# Redesigning a nanobody against a PemK/MazF family toxin

The target is a type II toxin-antitoxin system PemK/MazF family toxin from Lactobacillaceae.

Target sequence: MKIFIANVSFDEQPNTTKRRPALVVAYNNQYVTAFKITSKFGSKSRSIQSTYFPILEWKKAGLYKASYVDTHKLYQISANAVFKRPPIGELTSNDVARLKLFIQKPTNISDES

Starting nanobody, numbered sequentially along the chain: EVQLQASGGGLVQAGGSLRLSCAASGSFPMLIRRAWYRQSPGKERELVAKSLIRKLSYADSVKGRFTISNDAAKNTVDLQMNSLKPEDTAVYYCNASSGPSASSPGGGLNVWGQGTQVTVSS

This is the structural model for those sequences.
Amino acid sequence: MKIFIANVSFDEQPNTTKRRPALVVAYNNQYVTAFKITSKFGSKSRSIQSTYFPILEWKKAGLYKASYVDTHKLYQISANAVFKRPPIGELTSNDVARLKLFIQKPTNISDES
Amino acid sequence: EVQLQASGGGLVQAGGSLRLSCAASGSFPMLIRRAWYRQSPGKERELVAKSLIRKLSYADSVKGRFTISNDAAKNTVDLQMNSLKPEDTAVYYCNASSGPSASSPGGGLNVWGQGTQVTVSS
């Protein structure tokens, strides 16, 4: 799973985008499906914080700070826009395996029934 | 290269229970969506239950009766079906995807299992 810099929109400002590291989990000729990567954790609600996956080997992945994969929202972004530039890094195989387990577990135990 | 194997179907009396299981095998980077669909004769395939990332959701017709669960150790997604009714009779299909929807062109991988027949007698 490769990491690119991509423009992502925000729910509160749908016409505004900001450049963020994005973890590409799938793509085709038209679209990329991605999670946002962030180093911000403490300002989020507890529900959102429970969806943040800590990247253990962030330095090997090409990141400059301890960072999280924000799994609470999927972004679908133009493939042309994302692939204009080369990737800035790639998750290690260890972190990919950890992320796969992380996204299969329900949040807040409320969904386990 | 990626295969889904659905199992657990059969014949059951109304009010009974069945547990369907869908096992994924092969090599793929990540599946973020796992779902169960069903198709009755003469009708379109409909979503029954899904696990998208870490959120579960259900069709209104099965809420409170069906439960979807992930088993990370076995790499399966199961559908526990309780209080079965004759209208639950259908072929049940599992689906796994690296995108948010089974029909979305934005996902890379999208795989369907073979169906398993569920028949609920009155």

All structures and binding outcomes here come from computation, and none has been measured.

## 1. M30L/S98T

Is the M30L/S98T mutant predicted to gain or lose affinity relative to the starting design?

It is predicted to gain, and becomes the current lead. In CDR1, L30 keeps methionine's contacts with target M1, L99, K100 and I103 and adds V25, suggesting that leucine fits this largely hydrophobic patch better. T98 in CDR3 only grazes target A26. Neither replacement is tested alone.

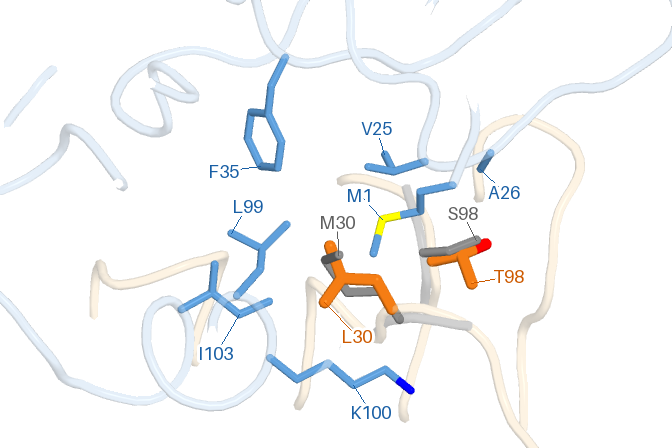
M30L/S98T near target M1, V25, A26, L99, K100 and I103, with old side chains gray, new ones orange and target residues blue. Only one of the repeated predictions is pictured each time, with dashes for its possible hydrogen bonds; the discussion ignores those that don't recur across predictions.

## 2. F28D/G106Y

Is F28D/G106Y expected to bind less well than the current lead?

No, better binding is expected, and both replacements are kept. In CDR1, D28 retains the backbone hydrogen bond to target K100 and adds a salt bridge that phenylalanine cannot form. In CDR3, Y106 replaces glycine's glancing contacts by resting against target Q76 and hydrogen-bonding through its backbone to T33. Either gain may outweigh binder R54 losing touch with target P106.

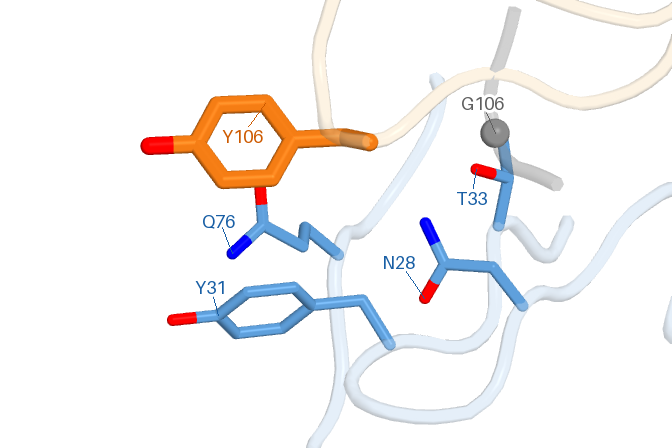
G106Y with target N28, Y31, T33 and Q76.

## 3. P29D/G107E

Is P29D/G107E bad news for predicted binding?

Yes, the prediction is worse, so the current lead stays. D29, like proline, only brushes target K100. E107 gains packing and a backbone hydrogen bond with target Y27, but the binder shifts. Despite new contacts elsewhere, the D28 salt bridge disappears, as do binder R54's bond to target S50 and its packing against K105. These losses probably cost more than the gains repay.

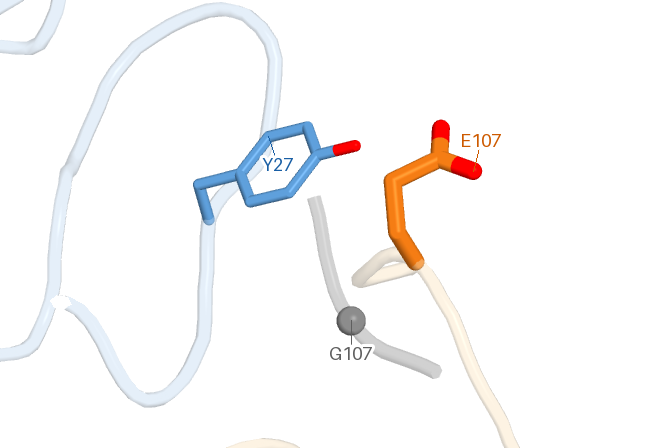
G107E beside target Y27, with the old binder laid onto the new pose.

## 4. L30V/R34Y/R54Y/G107H

Does L30V/R34Y/R54Y/G107H gain or lose predicted affinity?

It is predicted to lose heavily and is dropped. No reliable binding arrangement emerges, so only the old contacts offer clues. R54 in CDR2 hydrogen-bonds to the target backbone at S50, F102 and K105, a network that tyrosine could hardly reproduce. Valine also shortens the well-packed L30, whereas R34 and G107 have little contact to lose. The blame cannot be divided among them.

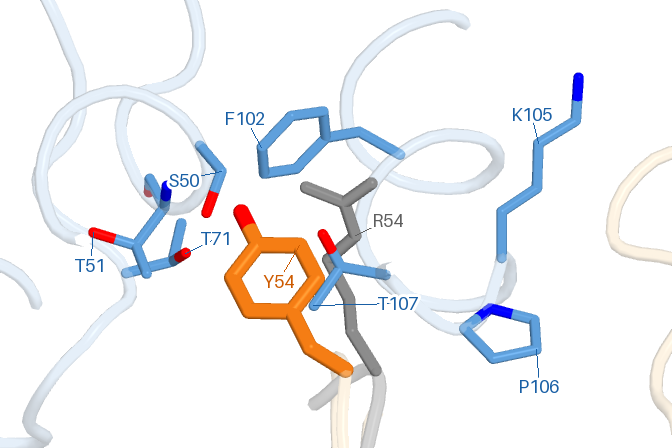
R54Y near target S50, F102 and K105, with the mutant laid onto the earlier design's pose.

## 5. L30I/Y106M

Is L30I/Y106M predicted to bind less well than the current lead?

Yes, weaker binding is expected, and neither replacement is kept. I30 touches target L99 but loses V25, perhaps because isoleucine branches closer to the backbone. M106 still lies against target Q76 but lacks the backbone hydrogen bond to T33.

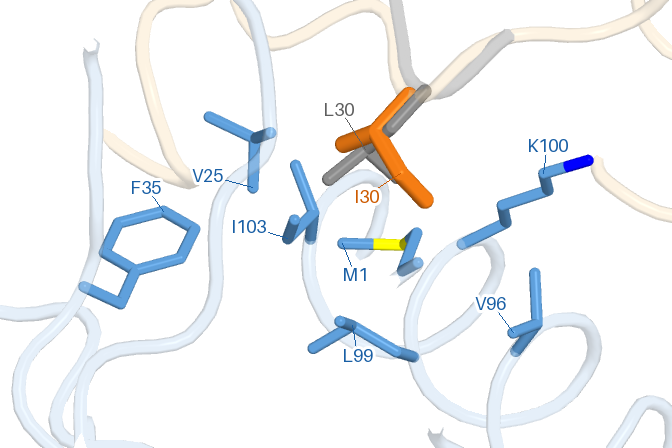
L30I among target M1, V25, L99, K100 and I103.

## 6. I53Y/G107S

Does I53Y/G107S spell trouble for modelled binding?

Yes, predicted binding is far worse, and the current lead stands. In CDR2, Y53 keeps isoleucine's contacts with target F35 and L74, reaches K73 and I103, and hydrogen-bonds to T71. S107 bonds to the backbone of target Y27. However, the binder moves, and R54, while gaining a bond to target T71, loses its bond to S50 and its packing against F102 and I103. The extra contacts seem poor compensation for unsettling this arginine.

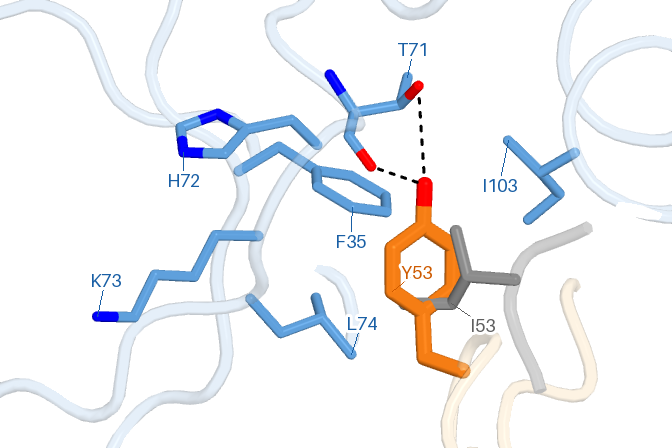
I53Y with target F35, T71, K73, L74 and I103.

## 7. L52F/P105S

Does predicted affinity rise or fall with L52F/P105S?

It rises, making this mutant the current lead. S105 in CDR3 turns a faint contact with target N28 into a hydrogen bond from its own backbone, possibly helped by the removal of proline's constraint. F52 in CDR2 just grazes target L74, where leucine had no lasting contact, and neighboring I53 now meets target T71. Any of these could contribute.

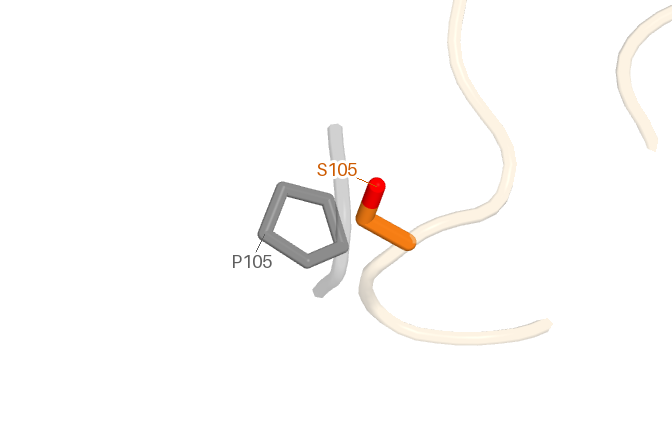
P105S, with no target residue close enough to be drawn.

## 8. D28R/R54Q

Is weaker binding predicted for D28R/R54Q?

Yes, predicted binding is much weaker, and the mutant is discarded without yielding a trustworthy pose. Arginine at binder position 28 puts a positive charge where aspartate pairs with target K100. Glutamine is shorter than R54 and uncharged, so it is unlikely to sustain the same bonds to the target backbone. Either change could explain the loss.

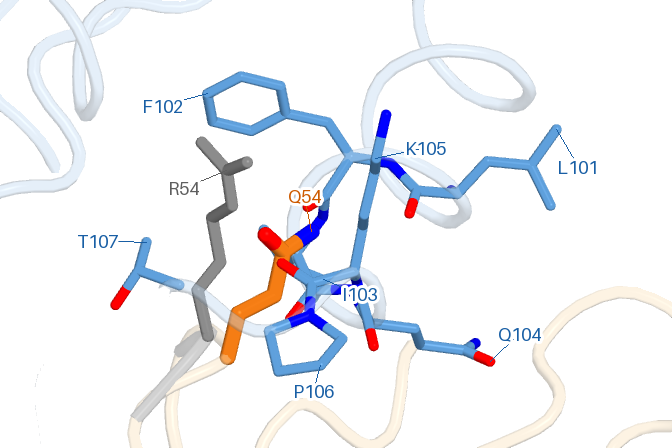
R54Q near target F102, I103, K105 and T107, with the mutant laid onto the earlier design's pose.

## 9. I32V/R33Y/S103D/G107P

Is I32V/R33Y/S103D/G107P bad news for computed binding?

No, the prediction improves, and all four replacements enter the current lead. Where glycine only skims the surface, P107 nestles against target A26, Y27, N28, Y31 and T33. Its compact ring may fill this space while stiffening CDR3. Binder V32 trades target L74 and I103 for F35, and binder positions 33 and 103 have no stable contact before or after.

The gain comes even though binder S105 and Y106 lose their backbone hydrogen bonds and Y106 leaves target Y31. Proline is a plausible contributor, but it is not tested alone.

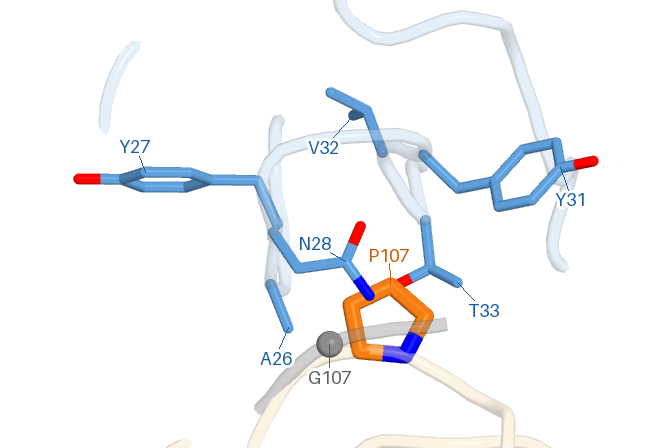
G107P with target A26, Y27, N28, Y31, V32 and T33.

## 10. P29A/F52L/A102G/S105G

Does P29A/F52L/A102G/S105G gain or lose predicted affinity against the current lead?

Neither, so the lead is unchanged. A29 brushes target K100 as proline does, and binder position 102 stays clear of the target. L52 and G105 give up only marginal contacts with target L74 and N28. Binder D28 loses its packing against K100 but keeps the salt bridge, which may be the more useful interaction.

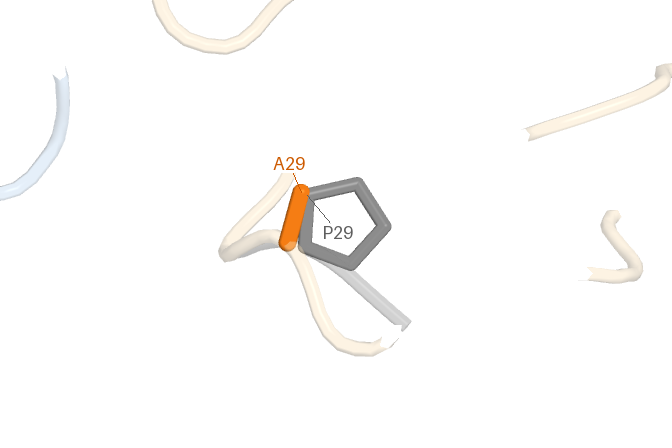
P29A, with no target residue near enough to be drawn.

## 11. L31F/P100L

Should L31F/P100L be expected to bind less well?

Yes, weaker binding is expected, and the mutant is set aside. F31 in CDR1 only grazes target I103, as leucine does, while L100 in CDR3 makes firmer contact with target L74 than proline. The contacts do not explain the decline.

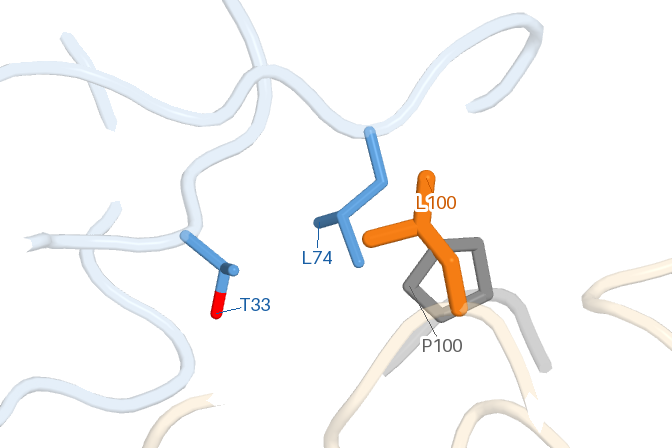
P100L with target T33 and L74.

## 12. S104P/S105G

Is S104P/S105G expected to hurt binding?

No, predicted binding is about the same, and the current lead remains. Binder position 104 has no lasting contact as either serine or proline, and G105 gives up only a faint touch on target N28. This stretch of CDR3 appears tolerant.

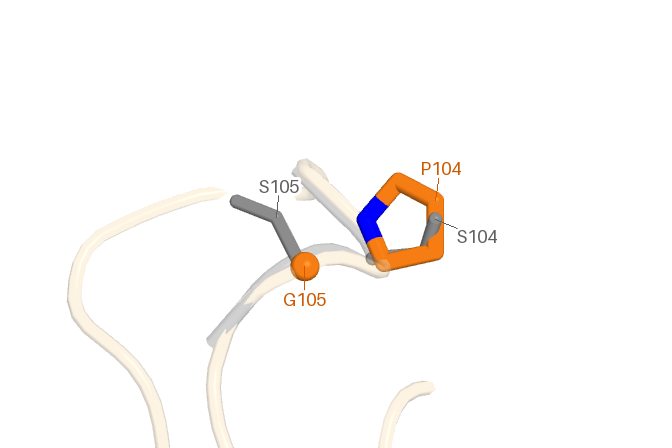
S104P/S105G, with no target residue within drawing range.

## 13. I53F/G99W

Is affinity predicted to rise or fall with I53F/G99W?

It is predicted to fall sharply, and the mutant is rejected with no dependable pose. In the current lead, I53 sits against target F35 and T71, while G99 in CDR3 lies at the edge of L74. Both replacements add bulk and may crowd the interface. Tyrosine at binder position 53 also accompanied a large decline, though neither aromatic is tested alone.

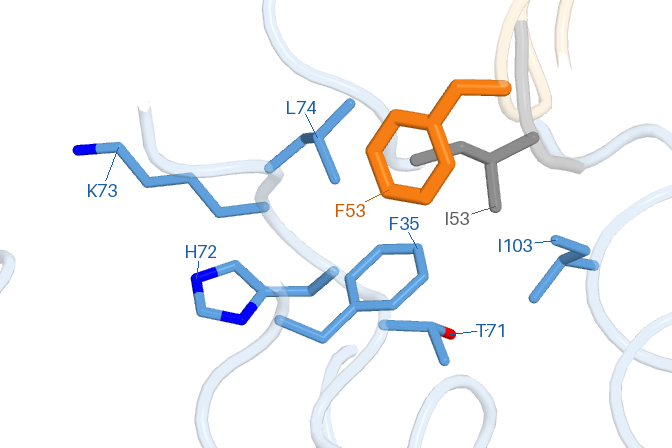
I53F near target F35, T71 and L74.

## 14. D28E/L30W/L31V/G99F

Would D28E/L30W/L31V/G99F be expected to bind less well than the current lead?

Yes, far weaker binding is predicted, so it is not kept. E28 preserves the charge yet loses every contact with target K100, suggesting that geometry matters too. W30 touches the same target residues as leucine, so its bulk buys no new partners. V31 loses a slight contact with target I103, and F99 presses against L74. Elsewhere, binder V32 reaches target I103 and S105 regains its bond to N28, but P107 leaves T33.

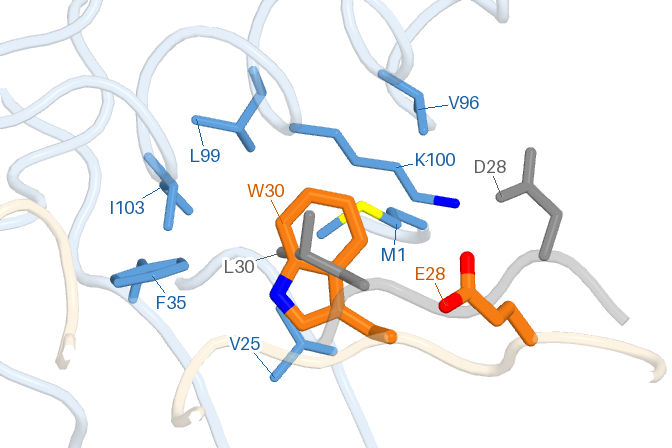
D28E/L30W near target M1, V25, L99, K100 and I103.

## 15. L31G/R34N

Is L31G/R34N bad news for predicted binding?

Yes, the prediction is far worse, with no credible pose, and the current lead holds. Binder L31 and R34 only skim target I103 and Q104, respectively, so lost contacts hardly explain this. They may instead support the shape of CDR1.

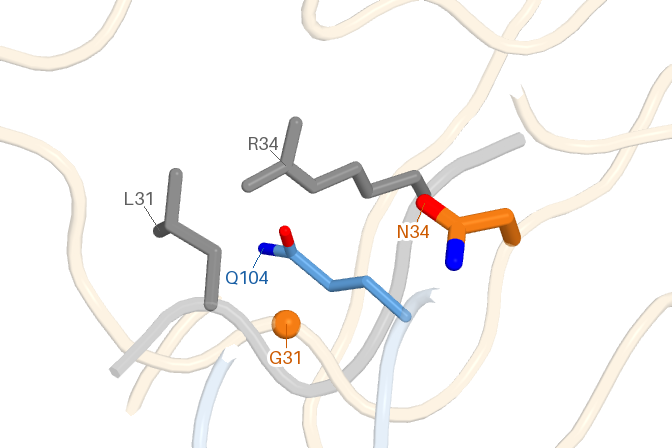
L31G/R34N with target Q104.

## 16. L30N/L56Y

Does L30N/L56Y gain or lose predicted affinity?

It is predicted to lose a great deal and is dropped. Polar N30 gives up target M1, L99, K100 and I103, instead hydrogen-bonding to the backbone of V24 and V25 and lying against V25 and Y27. In CDR2, Y56 loses leucine's contact with target P106. The binder shifts, and despite some new packing, D28 loses its whole grip on target K100. Asparagine probably suits the hydrophobic patch poorly, though Y56 may share the blame.

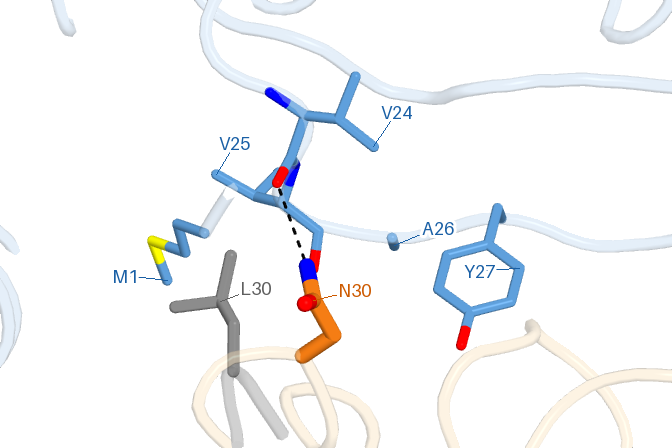
L30N near target M1, V24, V25, A26 and Y27, with the old binder laid onto the new pose.

## The resulting design

The best design overall is mutant 9, which carries the replacements from mutants 1, 2, 7 and 9. It is predicted to bind far better than the starting nanobody, with a confidently modelled interface.

Final sequence: EVQLQASGGGLVQAGGSLRLSCAASGSDPLLVYRAWYRQSPGKERELVAKSFIRKLSYADSVKGRFTISNDAAKNTVDLQMNSLKPEDTAVYYCNASTGPSADSSYPGLNVWGQGTQVTVSS

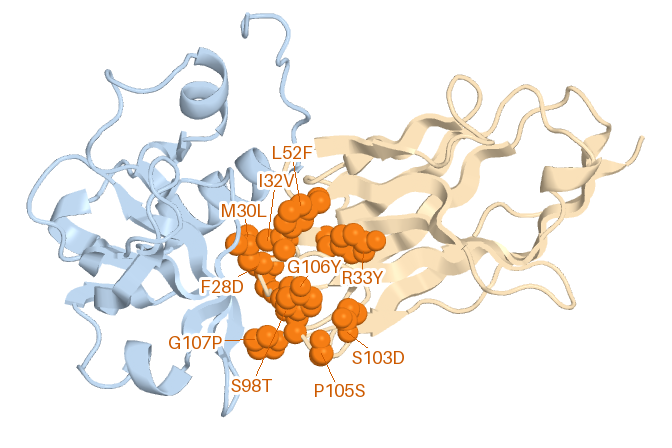
The whole final complex, with the target pale blue, the binder pale orange and side chains that differ from the start as orange spheres.

## What this target wants from a binder

In CDR1, the predictions favor aspartate at position 28 to pair with target K100, and leucine at 30 for the patch formed by target M1, V25, L99, K100 and I103. In CDR2, they favor arginine at 54 to bond with the target backbone at S50, F102 and K105, flanked by aliphatic I53 against target F35 and T71 and L56 against P106. In CDR3, they favor tyrosine at 106 against target Q76, and proline at 107 against target A26, Y27, N28, Y31 and T33. Binder V32 adds contact with target F35, and framework N70 and A72 with target Q104.

Binder positions 102, 104 and 105 appear to tolerate the small residues tried. The predictions argue against replacing D28 or R54, putting a polar residue at 30, adding aromatic bulk at 53 or 99, or changing L31 despite its sparse contacts. Because every mutant combines replacements, these preferences are inferences. The recurring lesson is that new contacts bring no predicted benefit when they come with a disturbed D28 or R54.